The starting design is a 121-residue nanobody that sits against a helical surface of a Pseudomonas peptidase. All structures and binding effects described here come from computation rather than experiment.

Target sequence: MGMNRPSQKLRQELLDMAATGDELVTEVSRIAERCDEMAAFLLRGLLGRMYDNVVQLEALAEEVRAGRIVRQSPDES

Starting nanobody: QLQLVESGGGLVQAGGSMRLSCAASGTATILAMGWHRQAPGKQRELVARIGPAGILYDDSVKGRFTISRDNTKNTVYLQMNSLKVEDTAVYYCAALGRLYEGGGDLVQLYWGQGTQVTVSS

Predicted structure:
Amino acid sequence: MGMNRPSQKLRQELLDMAATGDELVTEVSRIAERCDEMAAFLLRGLLGRMYDNVVQLEALAEEVRAGRIVRQSPDES
Amino acid sequence: QLQLVESGGGLVQAGGSMRLSCAASGTATILAMGWHRQAPGKQRELVARIGPAGILYDDSVKGRFTISRDNTKNTVYLQMNSLKVEDTAVYYCAALGRLYEGGGDLVQLYWGQGTQVTVSS
């Protein structure tokens, strides 16, 4: 519960990056539908690696929420 | 492989509400599910998507449509409130699926057959 503001912002940044990645995977999947068989197959293989990044970003955001990753306030003196 | 079955479409008056359902079955792991729509003469466009990174809505439906998912049934729902004539379209369920085959994994978008939603004034 007690995330400080820097950590709240970090979590949101990670979720925004994950959402962008998810959008990209989806749009490239739609492009693959319009490609010939060889190109489509290659794109679909690459999309797996792209989606792994989305999953990792979401996992990092959860670690921030859970307090295992904390961004310190720059002015806590 | 995924099979997607939509239900819930039909005719509704402007200002009304409607709920679409989509059940997924098959062998691929479901990464994300969502709804797209295609109005006459237009390209298929994203309406809403739900996945591990959260929920995304097209700006034209924010505050009026709600996407949700029941993971125990592999079913996604679209609650559509305050419907407008411009929401008239064929609505397609979509799922992003991951399948491991041969020497690698594959990620692919799967589509349902679509359900017509007509909003009359």
């Amino acid at each position: 519960m007690g995330m400080n503001r820097p950590s709240q912002k970090l979590r949101q940044e990670l979720l925004d990056m994950a959402a962008t990645g998810d959008e990209l995977v989806t749009e490239v999947s739609r492009i693959a539908e319009r490609c010939d068989e060889m190109a489509a197959f290659l794109l679909r293989g690459l999309l797996g690696r792209m989606y792994d990044n989305v999953v990792q970003l979401e996992a990092l955001a959860e670690e921030v929420r859970a307090g295992r990753i904390v961004r310190q306030s720059p002015d806590e003196s | 492989q995924l099979q997607l079955v939509e239900s819930g479409g039909g005719l509704v008056q402007a200002g009304g509400s409607m709920r679409l359902s989509c059940a997924a079955s098959g062998t691929a792991t479901i990464l994300a599910m969502g709804w797209h729509r295609q109005a006459p003469g237009k390209q298929r466009e994203l309406v809403a998507r739900i996945g591990p990174a959260g929920i995304l809505y097209d700006d034209s439906v924010k505050g009026r449509f709600t996407i949700s998912r029941d993971n125990t049934k592999n079913t996604v729902y679209l609650q559509m409130n305050s419907l407008k004539v411009e929401d008239t379209a064929v609505y397609y369920c979509a799922a992003l699926g991951r399948l491991y085959e041969g020497g690698g994994d594959l990620v692919q978008l799967y589509w349902g057959q679509g359900t017509q939603v007509t909003v009359s004034s």

Residues are numbered sequentially along each chain, not by an antibody scheme. The nanobody's CDR3 lays Leu96, Leu106, Val107 and Leu109 across a surface that includes target Val25, Thr26, Phe41, Leu47 and Tyr51. CDR2 faces the acidic target residues Asp22, Glu23 and Glu58, while Leu31 of CDR1 rests on target Tyr51 and framework Trp111 meets target Arg30 and Glu33. Each step mutates the parent sequence, meaning the best nanobody so far, and is compared with it.

The first step changes leucine 56 to arginine in CDR2 and is predicted to strengthen binding. Leucine lay against target Glu23, whereas arginine only grazes target Ala19, and some packing is lost elsewhere. A positive charge may suit this acidic neighbourhood, but the direct contacts do not explain the gain. Arg56 is carried forward.

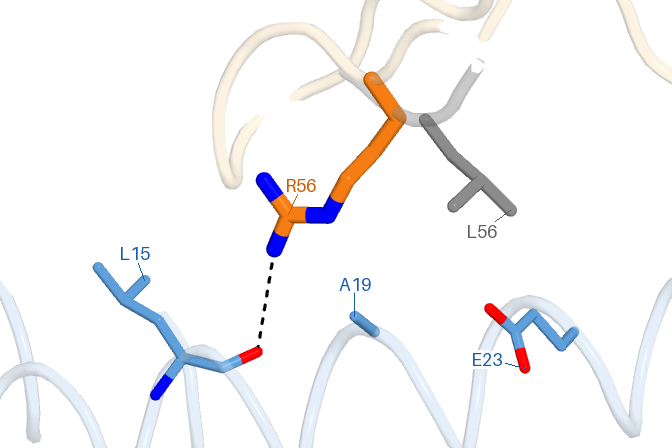
Leucine 56 to arginine beside target Leu15, Ala19 and Glu23, with the old side chain gray, the new one orange and target residues blue. Throughout, dashed lines are the polar contacts of just the one model drawn; a bond that most other predictions lack is treated as absent in the text.

Mutating arginine 49 to glycine, also in CDR2, is predicted to weaken binding greatly. Arginine packs against target Asp22 and forms a salt bridge with it. Glycine has no side chain to do either, and the variant cannot be placed reliably on the target.

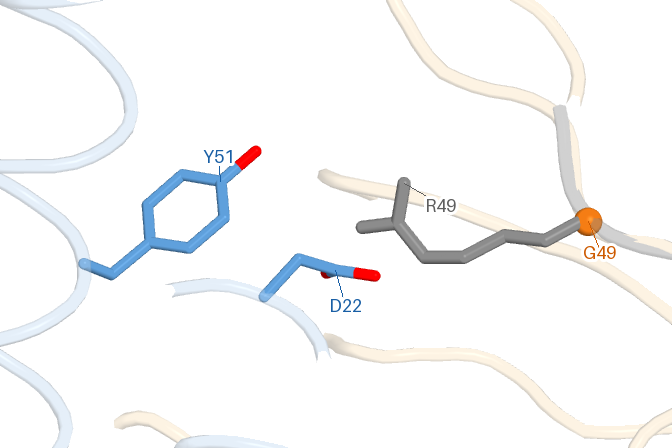
Arginine 49 to glycine, overlaid on the parent's pose, with target Asp22 and Tyr51.

Changing arginine 49 to phenylalanine comes out far behind in the prediction, again without a trustworthy pose. The ring supplies bulk but cannot pair with target Asp22, which suggests that charge matters more here than filling space. Arg49 stays.

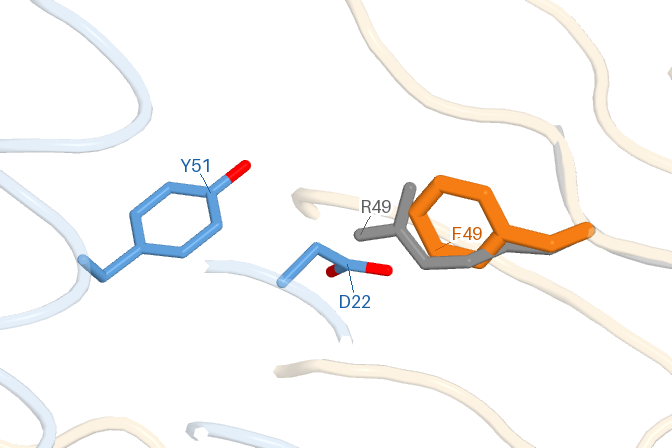
Arginine 49 to phenylalanine, overlaid on the parent's pose, with target Asp22 and Tyr51.

The next step, alanine 53 to tyrosine in CDR2, comes out ahead in the prediction. Alanine touched target Glu58 and made a backbone hydrogen bond to it. Tyrosine gives up that bond but spreads across target Val55, Glu58 and Ala59, and this broader coverage of the helix plausibly accounts for the gain. Binder Arg56 also settles against target Ala19. Tyr53 joins the parent sequence.

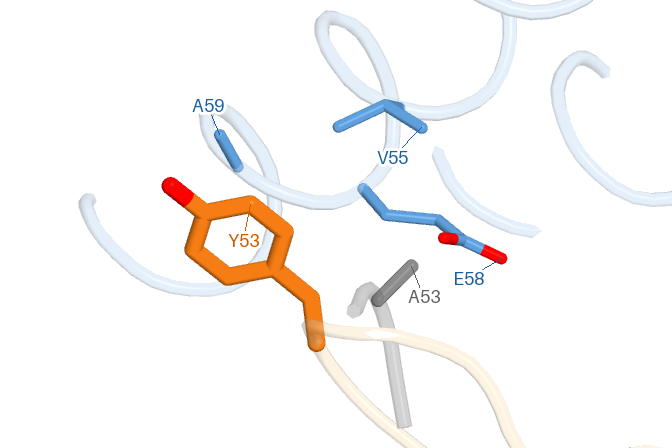
Alanine 53 to tyrosine near target Val55, Glu58 and Ala59, with the old binder overlaid on the new pose.

In CDR3, leucine 106 to aspartate is predicted to weaken binding. Leucine rests on target Phe41 and Arg44; aspartate gains a salt bridge to the arginine but leaves the aromatic ring, and binder Trp111 loses its packing against target Arg30. The ion pair apparently cannot repay the lost nonpolar contact, and Leu106 is retained.

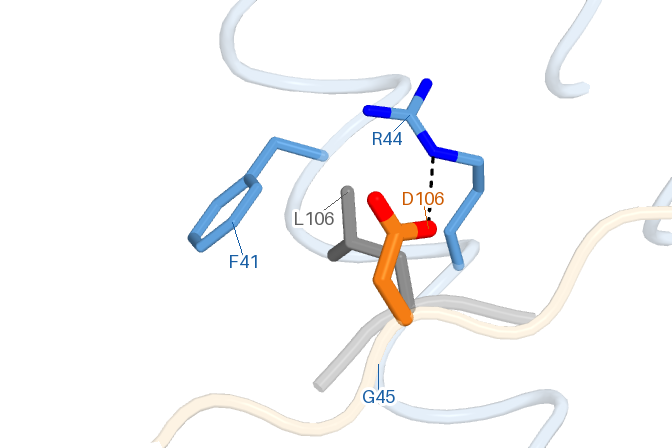
Leucine 106 to aspartate, with target Phe41, Arg44 and Gly45.

Mutating arginine 49 to lysine leaves predicted binding about the same. Lysine preserves the packing and salt bridge with target Asp22 and also pairs with target Glu58. Set beside glycine and phenylalanine, this points to positive charge as the requirement. The parent sequence keeps arginine.

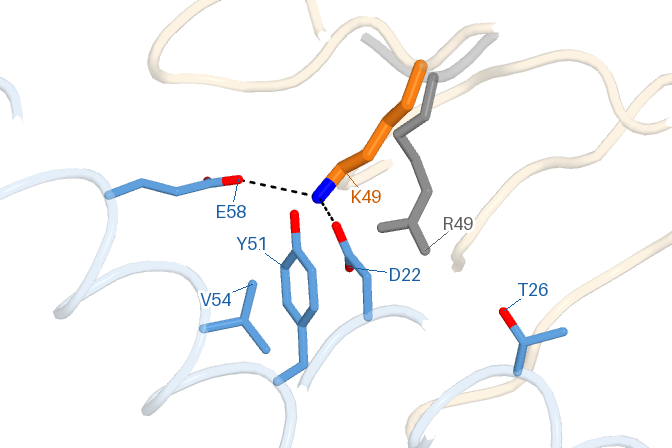
Arginine 49 to lysine among target Asp22, Thr26, Tyr51, Val54 and Glu58.

With arginine 98 to histidine in CDR3, the design falls far behind in the prediction and is set aside. Arginine forms a salt bridge with target Asp52 and a hydrogen bond to the backbone of target Gly48. The variant has no dependable pose, probably because the shorter, mostly neutral histidine cannot serve both partners.

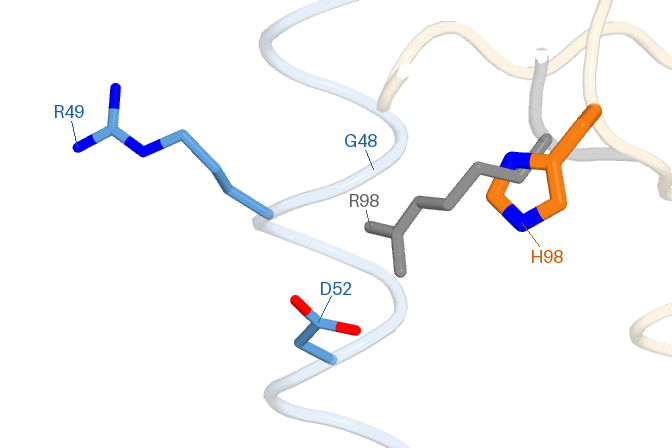
Arginine 98 to histidine, with the target's Gly48, Arg49 and Asp52.

Further along CDR3, glycine 102 to valine is predicted to weaken binding. Glycine only brushes target Phe41, and valine makes no lasting target contact, so the contacts explain little. The loop may need a backbone shape that a branched residue resists. Gly102 remains.

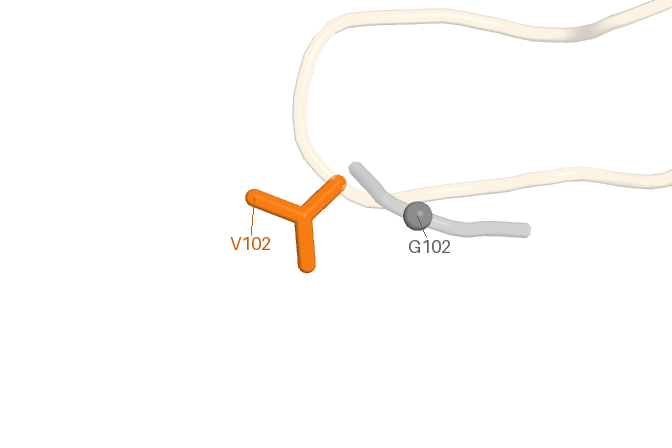
Glycine 102 to valine, with the old binder overlaid on the new pose and no target residue near enough to draw.

Changing glutamine 108 to glutamate in CDR3 comes out behind in the prediction and is not kept. Both side chains lie against target Arg44, and glutamate adds a salt bridge to it, while binder Trp111 slips off target Arg30. The cost of stripping water from a carboxylate may exceed what the new pairing returns.

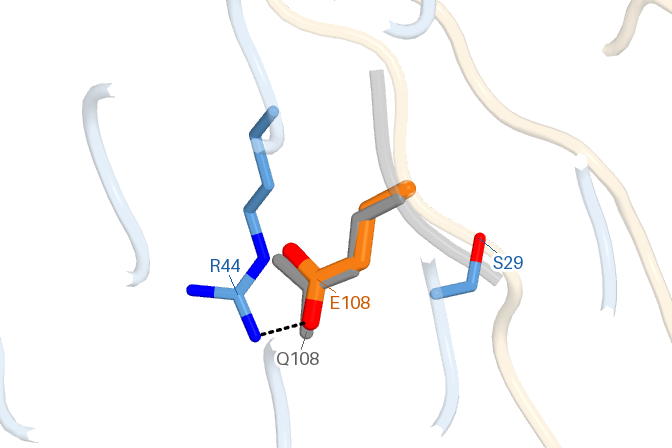
Glutamine 108 to glutamate, with target Ser29 and Arg44.

Back in CDR2, glycine 54 to alanine is predicted to strengthen binding. Glycine had no stable contact, whereas alanine packs against target Glu58, although binder Arg49 loses its packing against target Asp22. The methyl group may help by adding contact surface or by steadying the loop. Ala54 enters the parent sequence.

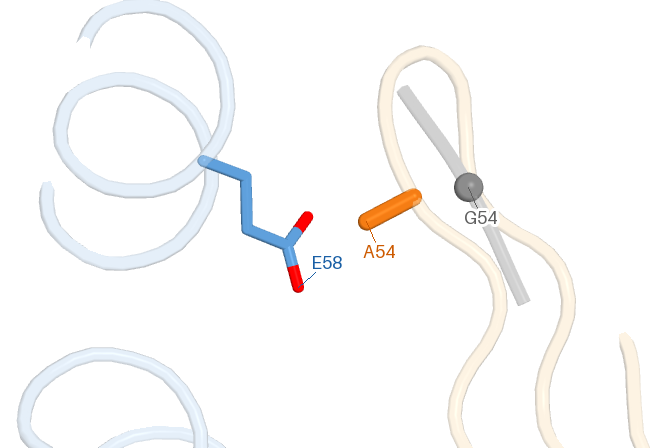
Glycine 54 to alanine beside target Glu58.

The CDR3 mutation leucine 109 to arginine comes out behind in the prediction. Leucine packs against target Thr26 and makes a backbone hydrogen bond to target Ser29. Arginine trades both for a hydrogen bond to that threonine, and binder Trp111 loses contact with target Arg30. New hydrogen bonds from binder Leu31 and Arg49 to target Tyr51 seem not to compensate, so leucine stays.

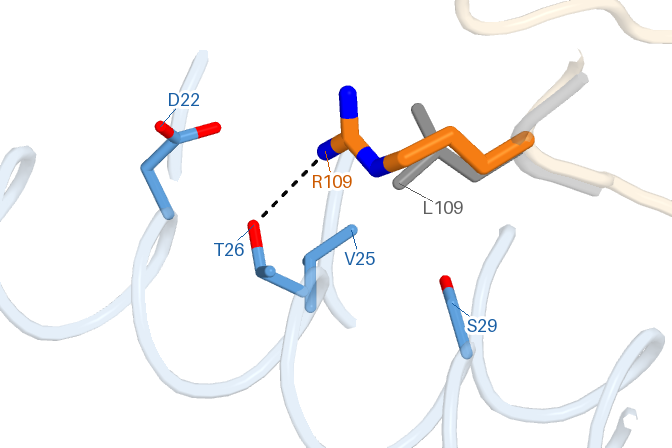
Leucine 109 to arginine, with target Asp22, Val25, Thr26 and Ser29.

Mutating arginine 56 to tyrosine is predicted to weaken binding. In the current parent sequence, this arginine touches target Ala19 and forms salt bridges with target Asp22 and Glu58. Tyrosine keeps the alanine contact and both packs against and hydrogen-bonds to the glutamate, but it is neutral. Losing the ion pairs is the likely cost, and Arg56 is retained.

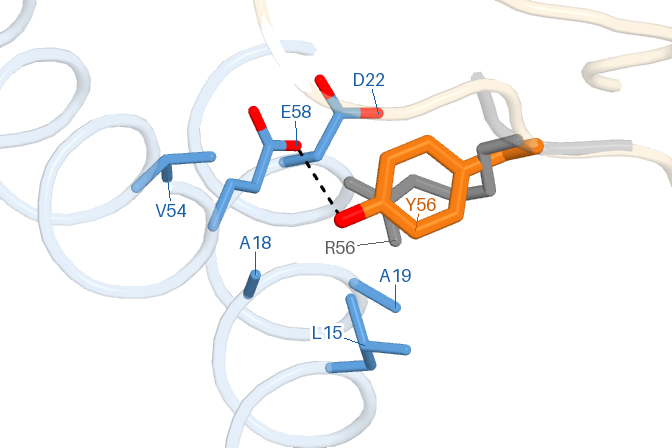
Arginine 56 to tyrosine among target residues including Ala19, Asp22 and Glu58.

Tried again with Ala54 present, glutamine 108 to glutamate still comes out behind in the prediction. The salt bridge to target Arg44 forms as before, and binder Asp105 now lies close to the like-charged target Asp52. Binder Trp111 keeps its packing this time, so that loss cannot explain both results. Neutral glutamine seems the better fit and stays.

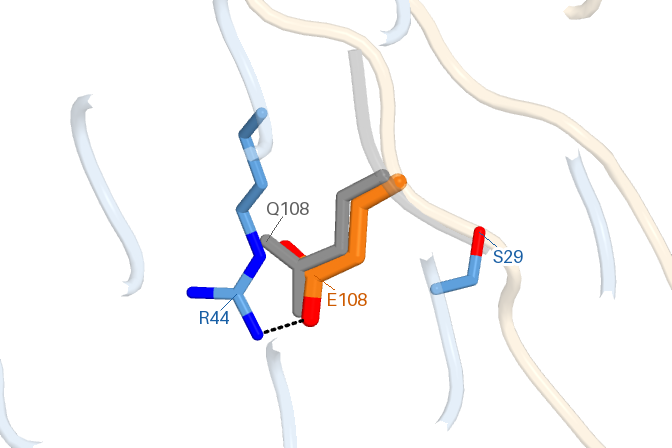
Glutamine 108 to glutamate beside target Ser29 and Arg44.

Changing glycine 51 to tryptophan in CDR2 makes little difference to predicted binding. Glycine scarcely reaches target Tyr51, while tryptophan contacts target Asp22, Tyr51, Val54, Val55 and Glu58 and hydrogen-bonds to the aspartate. However, binder Arg56 loses its salt bridge to target Glu58, and binder Trp111 its packing against target Arg30. Gains and losses may cancel, and the mutation is not adopted.

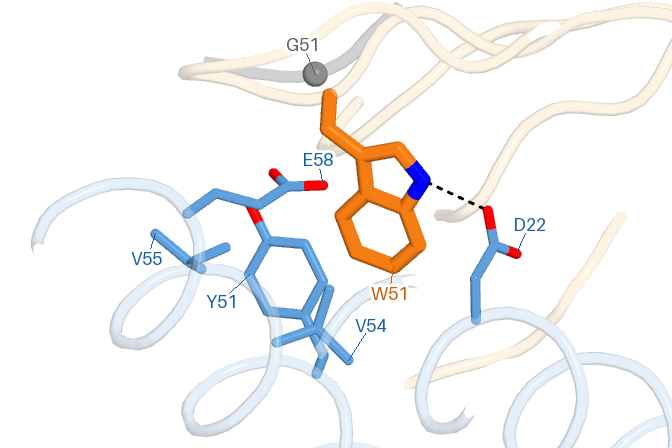
Glycine 51 to tryptophan, with target Asp22, Tyr51, Val54, Val55 and Glu58.

Repeating arginine 49 to lysine on this parent sequence comes out about level in the prediction. Lysine retains the salt bridge to target Asp22 and packs against it, again suggesting that either cation will serve. Arginine is left in place.

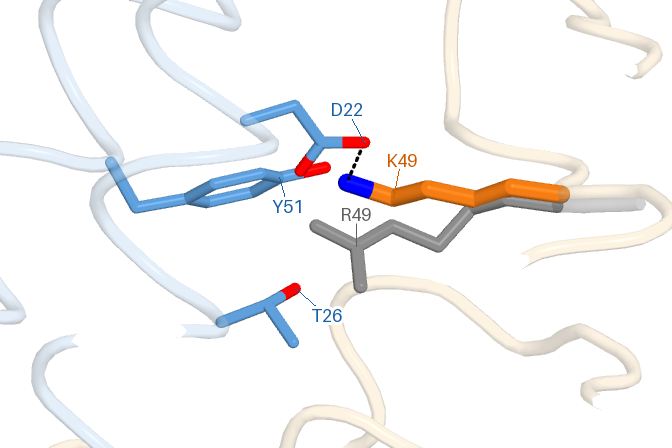
Arginine 49 to lysine, with target Asp22, Thr26 and Tyr51.

In CDR1, alanine 32 to arginine leaves predicted binding essentially unchanged. Alanine lightly touches target Tyr51; arginine packs against that ring, hydrogen-bonds to target Thr26 and pairs with target Asp22. Meanwhile, binder Arg56 loses its salt bridges and binder Pro52 leaves target Val55. The new cation appears to compete for an acidic patch that is already served, and Ala32 stays.

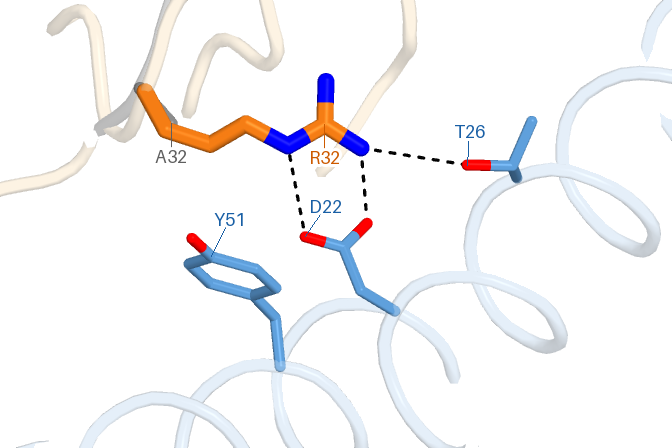
Alanine 32 to arginine, with target Asp22, Thr26 and Tyr51.

Mutating leucine 106 to tryptophan is predicted to weaken binding. The larger side chain stays against target Arg44 but loses target Phe41, and binder Leu109 loses its backbone hydrogen bond to target Ser29. Aspartate also lost the phenylalanine contact, so leucine's particular fit probably matters more than hydrophobicity alone. Leucine is kept.

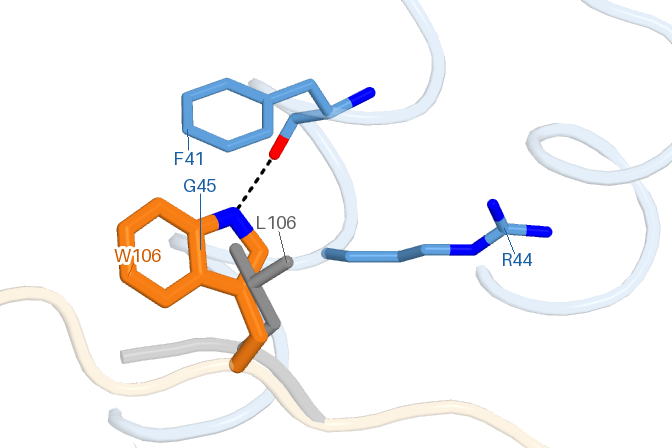
Leucine 106 to tryptophan, with target Phe41, Arg44 and Gly45.

The best design overall carries three CDR2 mutations: leucine 56 to arginine, alanine 53 to tyrosine and glycine 54 to alanine. It comes out far ahead of the start in the prediction, with moderate confidence in the modelled interface.

Final nanobody: QLQLVESGGGLVQAGGSMRLSCAASGTATILAMGWHRQAPGKQRELVARIGPYAIRYDDSVKGRFTISRDNTKNTVYLQMNSLKVEDTAVYYCAALGRLYEGGGDLVQLYWGQGTQVTVSS

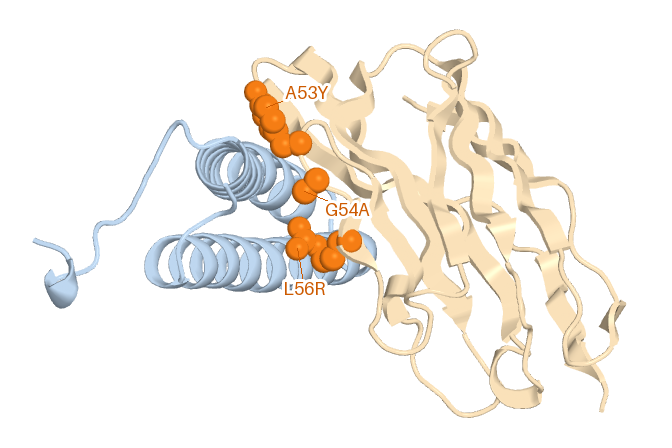
The whole final complex, with the target pale blue, the binder pale orange and the side chains that differ from the start as orange spheres.

Against this target, the predictions favor positive side chains placed at its acidic residues: arginine or lysine at binder position 49 for target Asp22, arginine at 98 for target Asp52 and the Gly48 backbone, and arginine at 56 for target Asp22 and Glu58. They also favor tyrosine at 53 and alanine at 54 against the helix around target Glu58. In CDR3, they prefer leucine at 106 against target Phe41, leucine at 109 against target Thr26, glutamine at 108 and glycine at 102. Binder Leu31, Pro52, Leu96, Val107 and Trp111 also line the interface, although no step tests them.

The changes most to be avoided are those that remove the positive charge at binder position 49 or 98. The predictions also disfavor acidic residues at 106 or 108, even when they pair with target Arg44, and a bulky tryptophan at 106. Large side chains at 32 or 51 bring no predicted benefit, apparently because their new contacts displace existing ones.